# Side-chain edits in a minibinder against a DinB-like protein

The surface covered by the binder was largely helical, bordered by a short strand and loops, and belonged to a DinB-like domain-containing protein from Bacillales. The 64-residue minibinder faced it with five strands and their adjoining loops. All structures and binding changes described here were computed, not measured.

Target sequence: MSSAILSSGKTIRSVLLHRAQMIPEELYDVQPAAFNNTIKWNLGHIAVVQNSILALCSLDVIELPESYESLFNMGTKPADWTITPPTKDELLAVLAEQLNKLSELSPESLEGALPKPIEMGPMRFETVAELCNFAFIHEAMHAGTISSLVKVINHNA

Starting binder, the first lead: SYVKVTFRYGDILIEVYYYFDGEKLKKIEVYDANGNLFVKLTFYYDDDDSDIEVEIFDVDFNDQ

Backbone model:
Amino acid sequence: MSSAILSSGKTIRSVLLHRAQMIPEELYDVQPAAFNNTIKWNLGHIAVVQNSILALCSLDVIELPESYESLFNMGTKPADWTITPPTKDELLAVLAEQLNKLSELSPESLEGALPKPIEMGPMRFETVAELCNFAFIHEAMHAGTISSLVKVINHNA
Amino acid sequence: SYVKVTFRYGDILIEVYYYFDGEKLKKIEVYDANGNLFVKLTFYYDDDDSDIEVEIFDVDFNDQ
Repeated sequence: MSSAILSSGKTIRSVLLHRAQMIPEELYDVQPAAFNNTIKWNLGHIAVVQNSILALCSLDVIELPESYESLFNMGTKPADWTITPPTKDELLAVLAEQLNKLSELSPESLEGALPKPIEMGPMRFETVAELCNFAFIHEAMHAGTISSLVKVINHNA
Repeated sequence: SYVKVTFRYGDILIEVYYYFDGEKLKKIEVYDANGNLFVKLTFYYDDDDSDIEVEIFDVDFNDQ
């Protein structure tokens, strides 16, 4: 179980990074009318949420640039930005370093109870594996949003 | 092969199935307590077109 969850997290991030590298930087800030956000926001949001969740699990995390929380945390959107967001290369470097950190984990580090149970809206998590599983599915859903953004941007071009 | 993970959403038990082809993750299916599929993620591995396809059924899984 823990081995499959960890392997899935690494795979999801590997696919994300491969796709994001192929997307030209000029598309990162395009916001189609049907969307509340952008490719750049989704990538930054993935980084912020994973760091937060892994920290709640007492797992080793990277130090994110201080601006990332105000740019990308839950409840933010590109339309409200007042500071300069990172470049494509800066974002992808952060996401790649998070993959390096995941790759250093053993499956055993996902076993056991959280330091304290975590409630996120109606959801309740009691184990490290449960919360990591949620983080990885959350990332995959945002990767799907990025794919939809690309399709719409290319269609409208 | 597959791996099943469960978690609780209020009074609802959510089941997540991870499907692998060897070591490659191929698909994730998310089911509610009644056995209804409501999220499906399909992974594509291509040199030029690696992607994650997301399909949402019956329940609006609000993005935050």

## Round 1: V to L at 30, V to M at 54, V to P at 59

With V to L at position 30, V to M at position 54 and V to P at position 59 introduced, predicted affinity rose, and this variant became the current lead. In strand 3, the longer L30 reached target I137, where valine had made no lasting contact. M54 kept target M141 but lost G144, while loop position 59 stayed unengaged. The added hydrophobic contact may have helped, although no edit was tested alone.

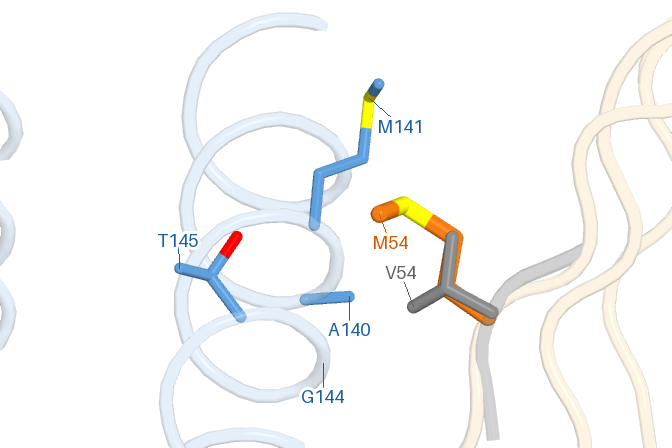
V to M at position 54, with the old side chain gray, the new one orange, and target A140, M141, G144 and T145 blue. Only one of the repeated predictions is pictured each time, with dashes for its possible hydrogen bonds; the description keeps to bonds found in a majority of the models.

## Round 2: I to Y at 12, L to V at 41

Against the current lead, I to Y at position 12 with L to V at position 41 likely tied on predicted binding, and neither was kept. Binder position 12 lost its contact with target P122, while V41 still rested on target A140, suggesting that a somewhat smaller aliphatic group could serve there.

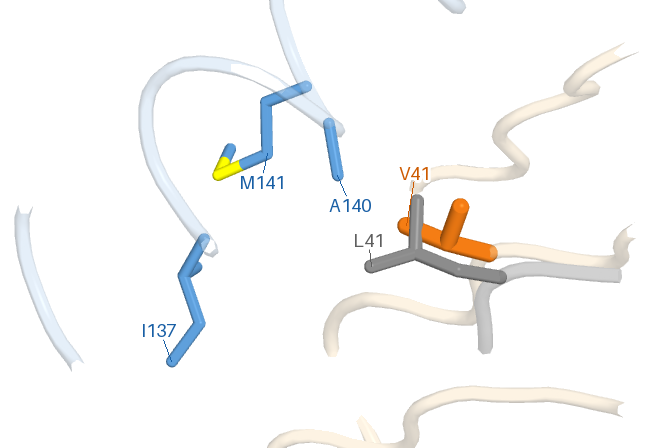
L to V at position 41, beside target I137, A140 and M141.

## Round 3: Y to F at 9, F to A at 20, L to H at 41

Modelling Y to F at position 9, F to A at position 20 and L to H at position 41 suggested far poorer binding, and the lead stood. No reliable complex emerged. The edits removed the hydroxyl bonded to target N133, deleted the ring against target A4 and put a polar group by target A140, any of which could have contributed.

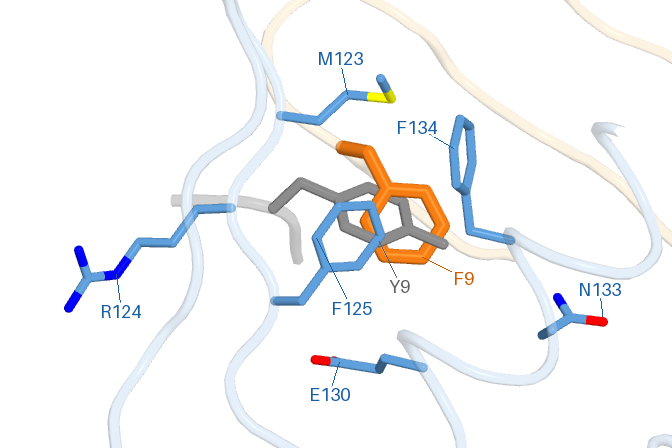
Y to F at position 9, with target M123, R124, F125, E130, N133 and F134.

## Round 4: Y to E at 9, Y to K at 18

With Y to E at position 9 and Y to K at position 18, the modelled association seemed to deteriorate sharply, and both were discarded. Y9 had lain against target M123, F125 and E130, and Y18 against target I5 and S8, each also hydrogen-bonding to target N133. The variant could not be placed convincingly, perhaps because charges suited these partly nonpolar sites poorly.

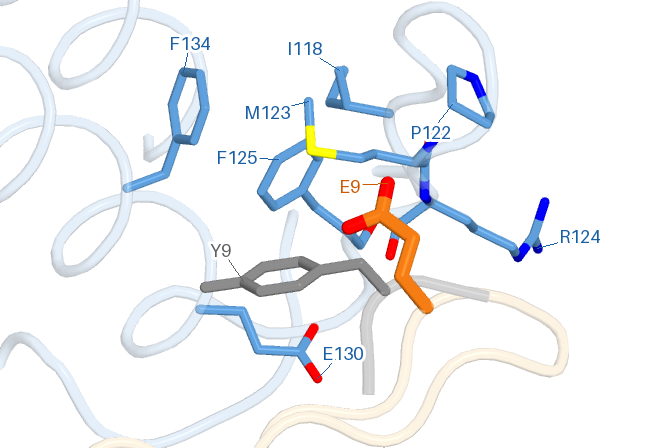
Y to E at position 9, overlaid on the earlier pose, with target I118, P122, M123, R124, F125, E130 and F134.

## Round 5: R to I at 8

The R to I edit at position 8 reduced predicted affinity and was dropped. Both side chains only grazed target R124 and E130 from strand 1, so the contacts did not explain the loss.

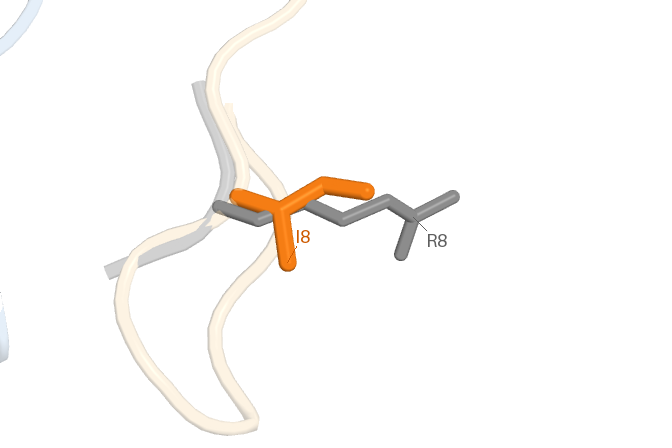
R to I at position 8, with no target residue near enough to draw.

## Round 6: Y to L at 18, I to V at 52

When Y to L at position 18 and I to V at position 52 entered the binder, computed affinity rose, and both were carried forward. In strand 2, L18 met target A4 and I5, giving up S8 and the hydrogen bond to N133. In strand 5, V52 kept target V15 and exchanged I12 and A143 for T11. The binder shifted, pairing its R8 backbone with that of target R124, so the smaller side chains may have let it settle better.

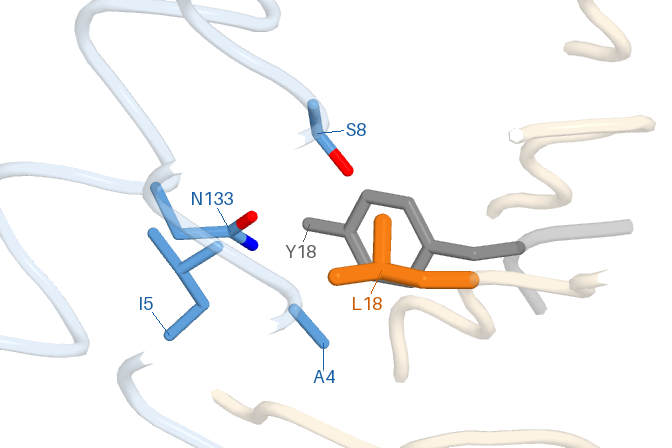
Y to L at position 18, near target A4, I5, S8 and N133.

## Round 7: Y to D at 9, F to A at 61, D to N at 63

With Y to D at position 9, F to A at position 61 and D to N at position 63 introduced, predicted affinity fell steeply, and none was kept. Y9 had covered target P122 and M123, F61 had covered target M141 and T145, and D63 had hydrogen-bonded to target H142. Removing two rings from largely nonpolar surfaces may explain why no credible arrangement was found.

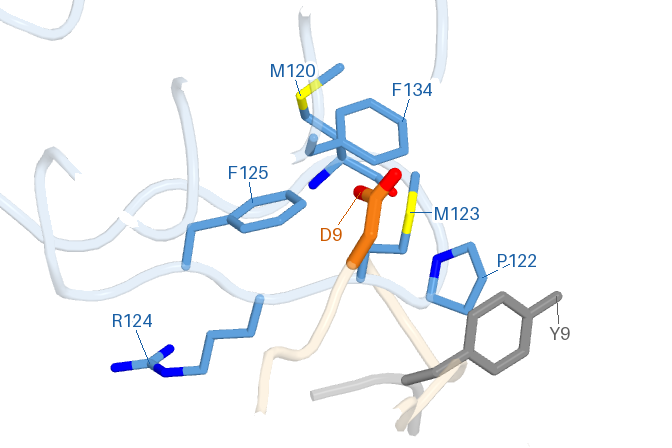
Y to D at position 9, overlaid on the earlier pose, with target M120, P122, M123, R124, F125 and F134.

## Round 8: L to Y at 18

Against the current lead, L to Y at position 18 likely lost heavily on predicted binding, so leucine stayed. Tyrosine regained target S8 and the hydrogen bond to N133, but binder V5 lost target I5 and N133. The ring may have crowded out its neighbour, at a cost the hydrogen bond did not repay.

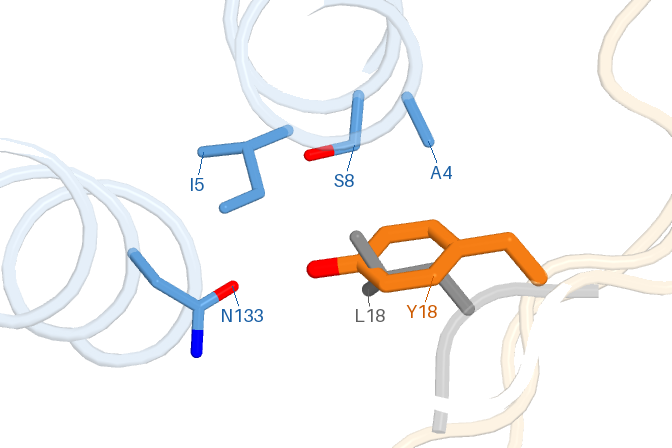
L to Y at position 18, near target A4, I5, S8 and N133.

## Round 9: D to F at 63

Modelling D to F at position 63 suggested far better binding, and the edit joined the lead. This loop residue traded a hydrogen bond with target H142 for packing against target M123, F134 and M141, and the binder shifted. The gain plausibly came from covering a hydrophobic patch to which a carboxylate was ill suited.

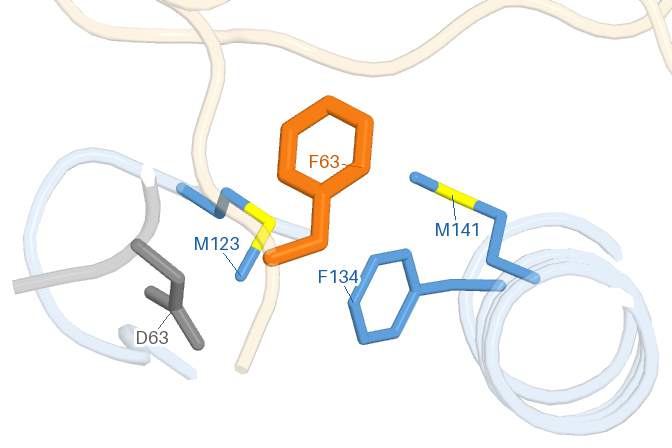
D to F at position 63, with the old binder overlaid on the new pose beside target M123, F134 and M141.

## Round 10: V to L at 5, Y to L at 9

With V to L at position 5 and Y to L at position 9, the modelled association seemed to weaken, and the lead was unchanged. L5 lost target N133, while L9 left target P122 for F125 and E130. The backbone hydrogen bond from binder G10 to target P122 also disappeared, suggesting that one or both edits had unsettled strand 1 and the loop beyond it.

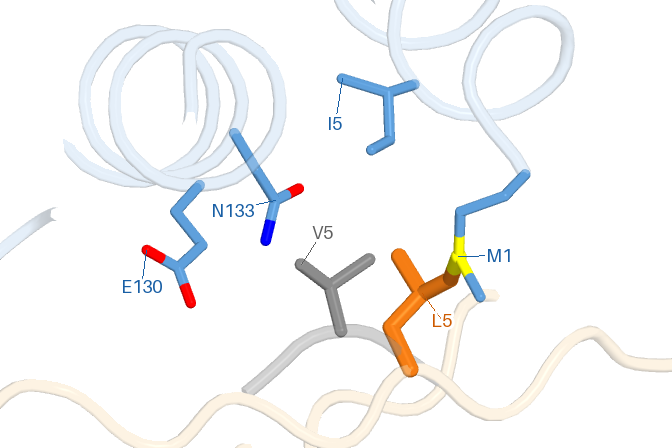
V to L at position 5, with target M1, I5, E130 and N133.

## Round 11: V to P at 39

The V to P edit at position 39 greatly reduced predicted affinity and was rejected. Valine had touched target M141 from strand 4, whereas the variant had no dependable placement. Proline lacks the amide hydrogen used in strand pairing and probably distorted the sheet.

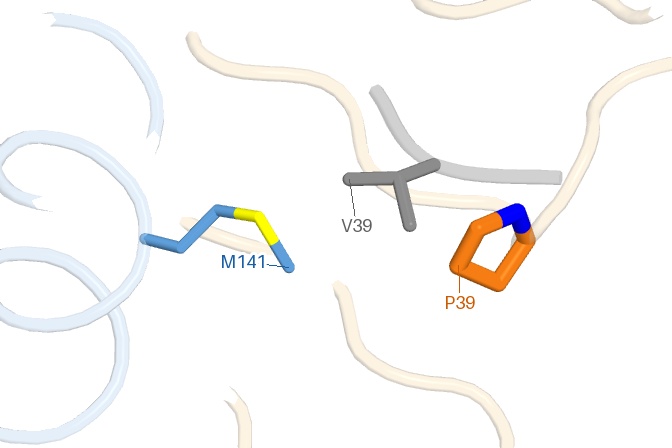
V to P at position 39, overlaid on the earlier pose beside target M141.

## Round 12: L to W at 41

When L to W at position 41 was put into the binder, computed affinity fell, and leucine was retained. Tryptophan added target I137 and a hydrogen bond to the backbone of target A140. However, binder V39 lost target M141 and binder Y45 lost target V15, as though the bulky indole held them away.

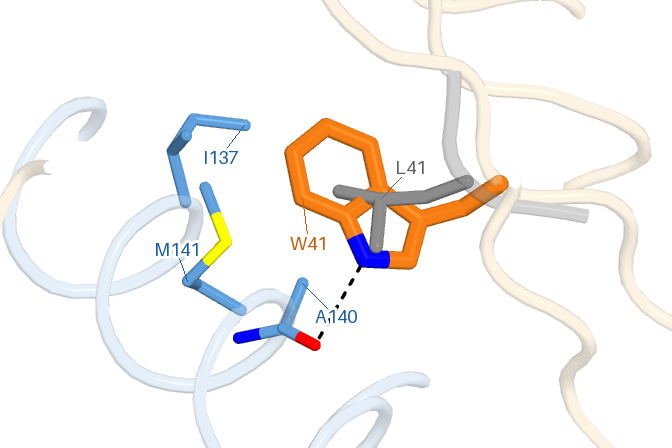
L to W at position 41, beside target I137, A140 and M141.

## Round 13: V to N at 5

With V to N at position 5 introduced, predicted affinity dropped sharply, and the edit was set aside. Valine had touched target M1, I5 and N133, whereas asparagine kept only M1. Being polar and a poorer strand former, it probably fitted this partly hydrophobic site less well.

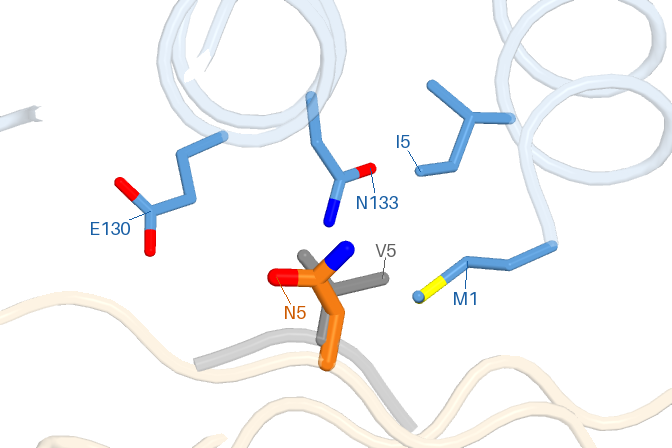
V to N at position 5, with target M1, I5, E130 and N133.

## Round 14: L to A at 41

Against the current lead, L to A at position 41 likely lost by a wide margin on predicted binding and was not adopted. Leucine had spanned target A140 and M141, while alanine gave no trustworthy complex. A methyl group was presumably too small for a space that valine had apparently filled adequately.

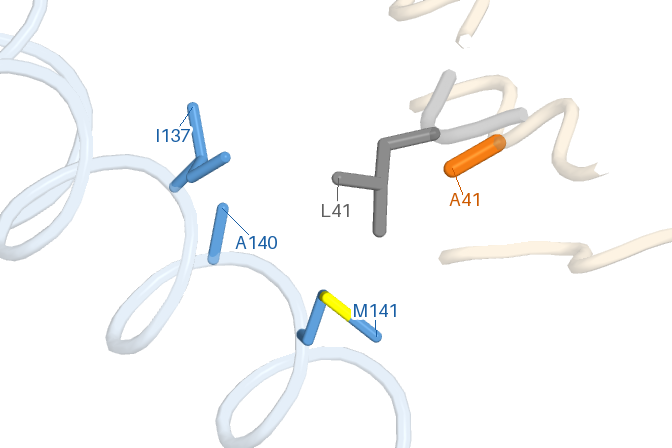
L to A at position 41, overlaid on the earlier pose beside target I137, A140 and M141.

## Round 15: V to M at 52

Modelling V to M at position 52 suggested essentially unchanged binding, so valine remained. Methionine kept target A143, added V15 and A140, and hydrogen-bonded through its backbone to target S147. These gains may have been offset as binder Y45 lost target V15 and binder F63 lost target M123 and F134.

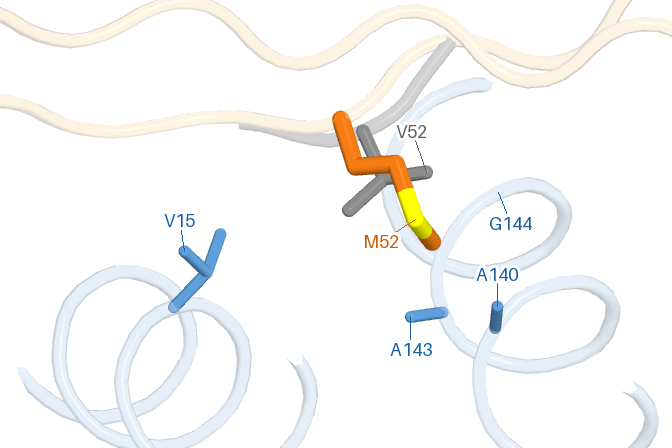
V to M at position 52, among target V15, A140, A143 and G144.

## Round 16: F to Y at 7, D to L at 48

With F to Y at position 7 and D to L at position 48, the modelled association seemed to improve, and both entered the lead. Y7 preserved the ring's packing against target M123, F125 and F134, adding hydrogen bonds to target N133 and the backbone of target E130 and F134. Loop position 48 only brushed target H18 and M22 before and after. Tyrosine was thus the likelier contributor, although the edits were not separated.

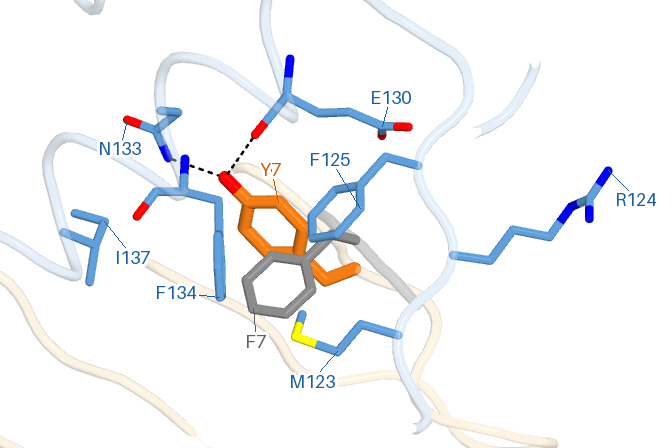
F to Y at position 7, with target M123, R124, F125, E130, N133, F134 and I137.

## Round 17: M to T at 54, F to W at 63

Together, M to T at position 54 and F to W at position 63 greatly reduced predicted affinity and were discarded. The shorter T54 scarcely reached target M141 and G144. W63 spread over target M123, F134, I137, H138 and M141, but binder Y7 lost target F134, and binder E53 lost its salt bridge to target K151. Lost methionine packing, crowding by the indole, or both could have been responsible.

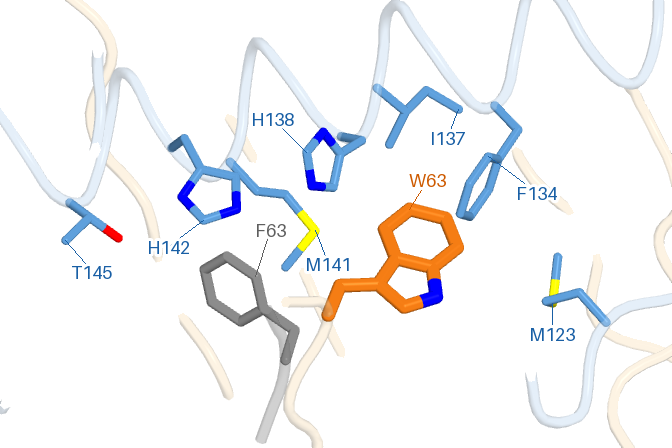
F to W at position 63, with target M123, F134, I137, H138, M141, H142 and T145.

## The accumulated edits and the target's preferences

The best design came from round 16, combined the edits of rounds 1, 6, 9 and 16, and was predicted to bind far better than the start.

Final sequence: SYVKVTYRYGDILIEVYLYFDGEKLKKIELYDANGNLFVKLTFYYDDLDSDVEMEIFDPDFNFQ

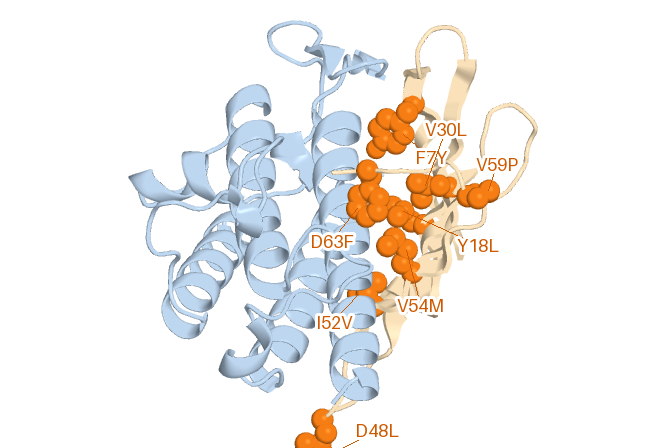
The final complex, with the target pale blue, the binder pale orange and side chains that differ from the start as orange spheres.

The predictions favored hydrophobic cover for target I137, A140 and M141, supplied by binder L30, L41, M54, F61 and F63. Single edits most clearly supported phenylalanine over aspartate at position 63, a medium aliphatic side chain at 41, leucine over tyrosine at 18 and valine over asparagine at 5. Near target M123, the favored design held tyrosines at 7 and 9, both tested only alongside other edits, with arginine between them. Salt bridges from binder D49 and D51 to target R19, and from binder E53 to target K151, were modelled but not probed.

The predictions disfavored proline within strand 4, very small or very large residues at 41, and combinations that replaced interface aromatics with charges or alanine. Extra contacts at one position brought no predicted benefit in several variants where other binder residues lost theirs.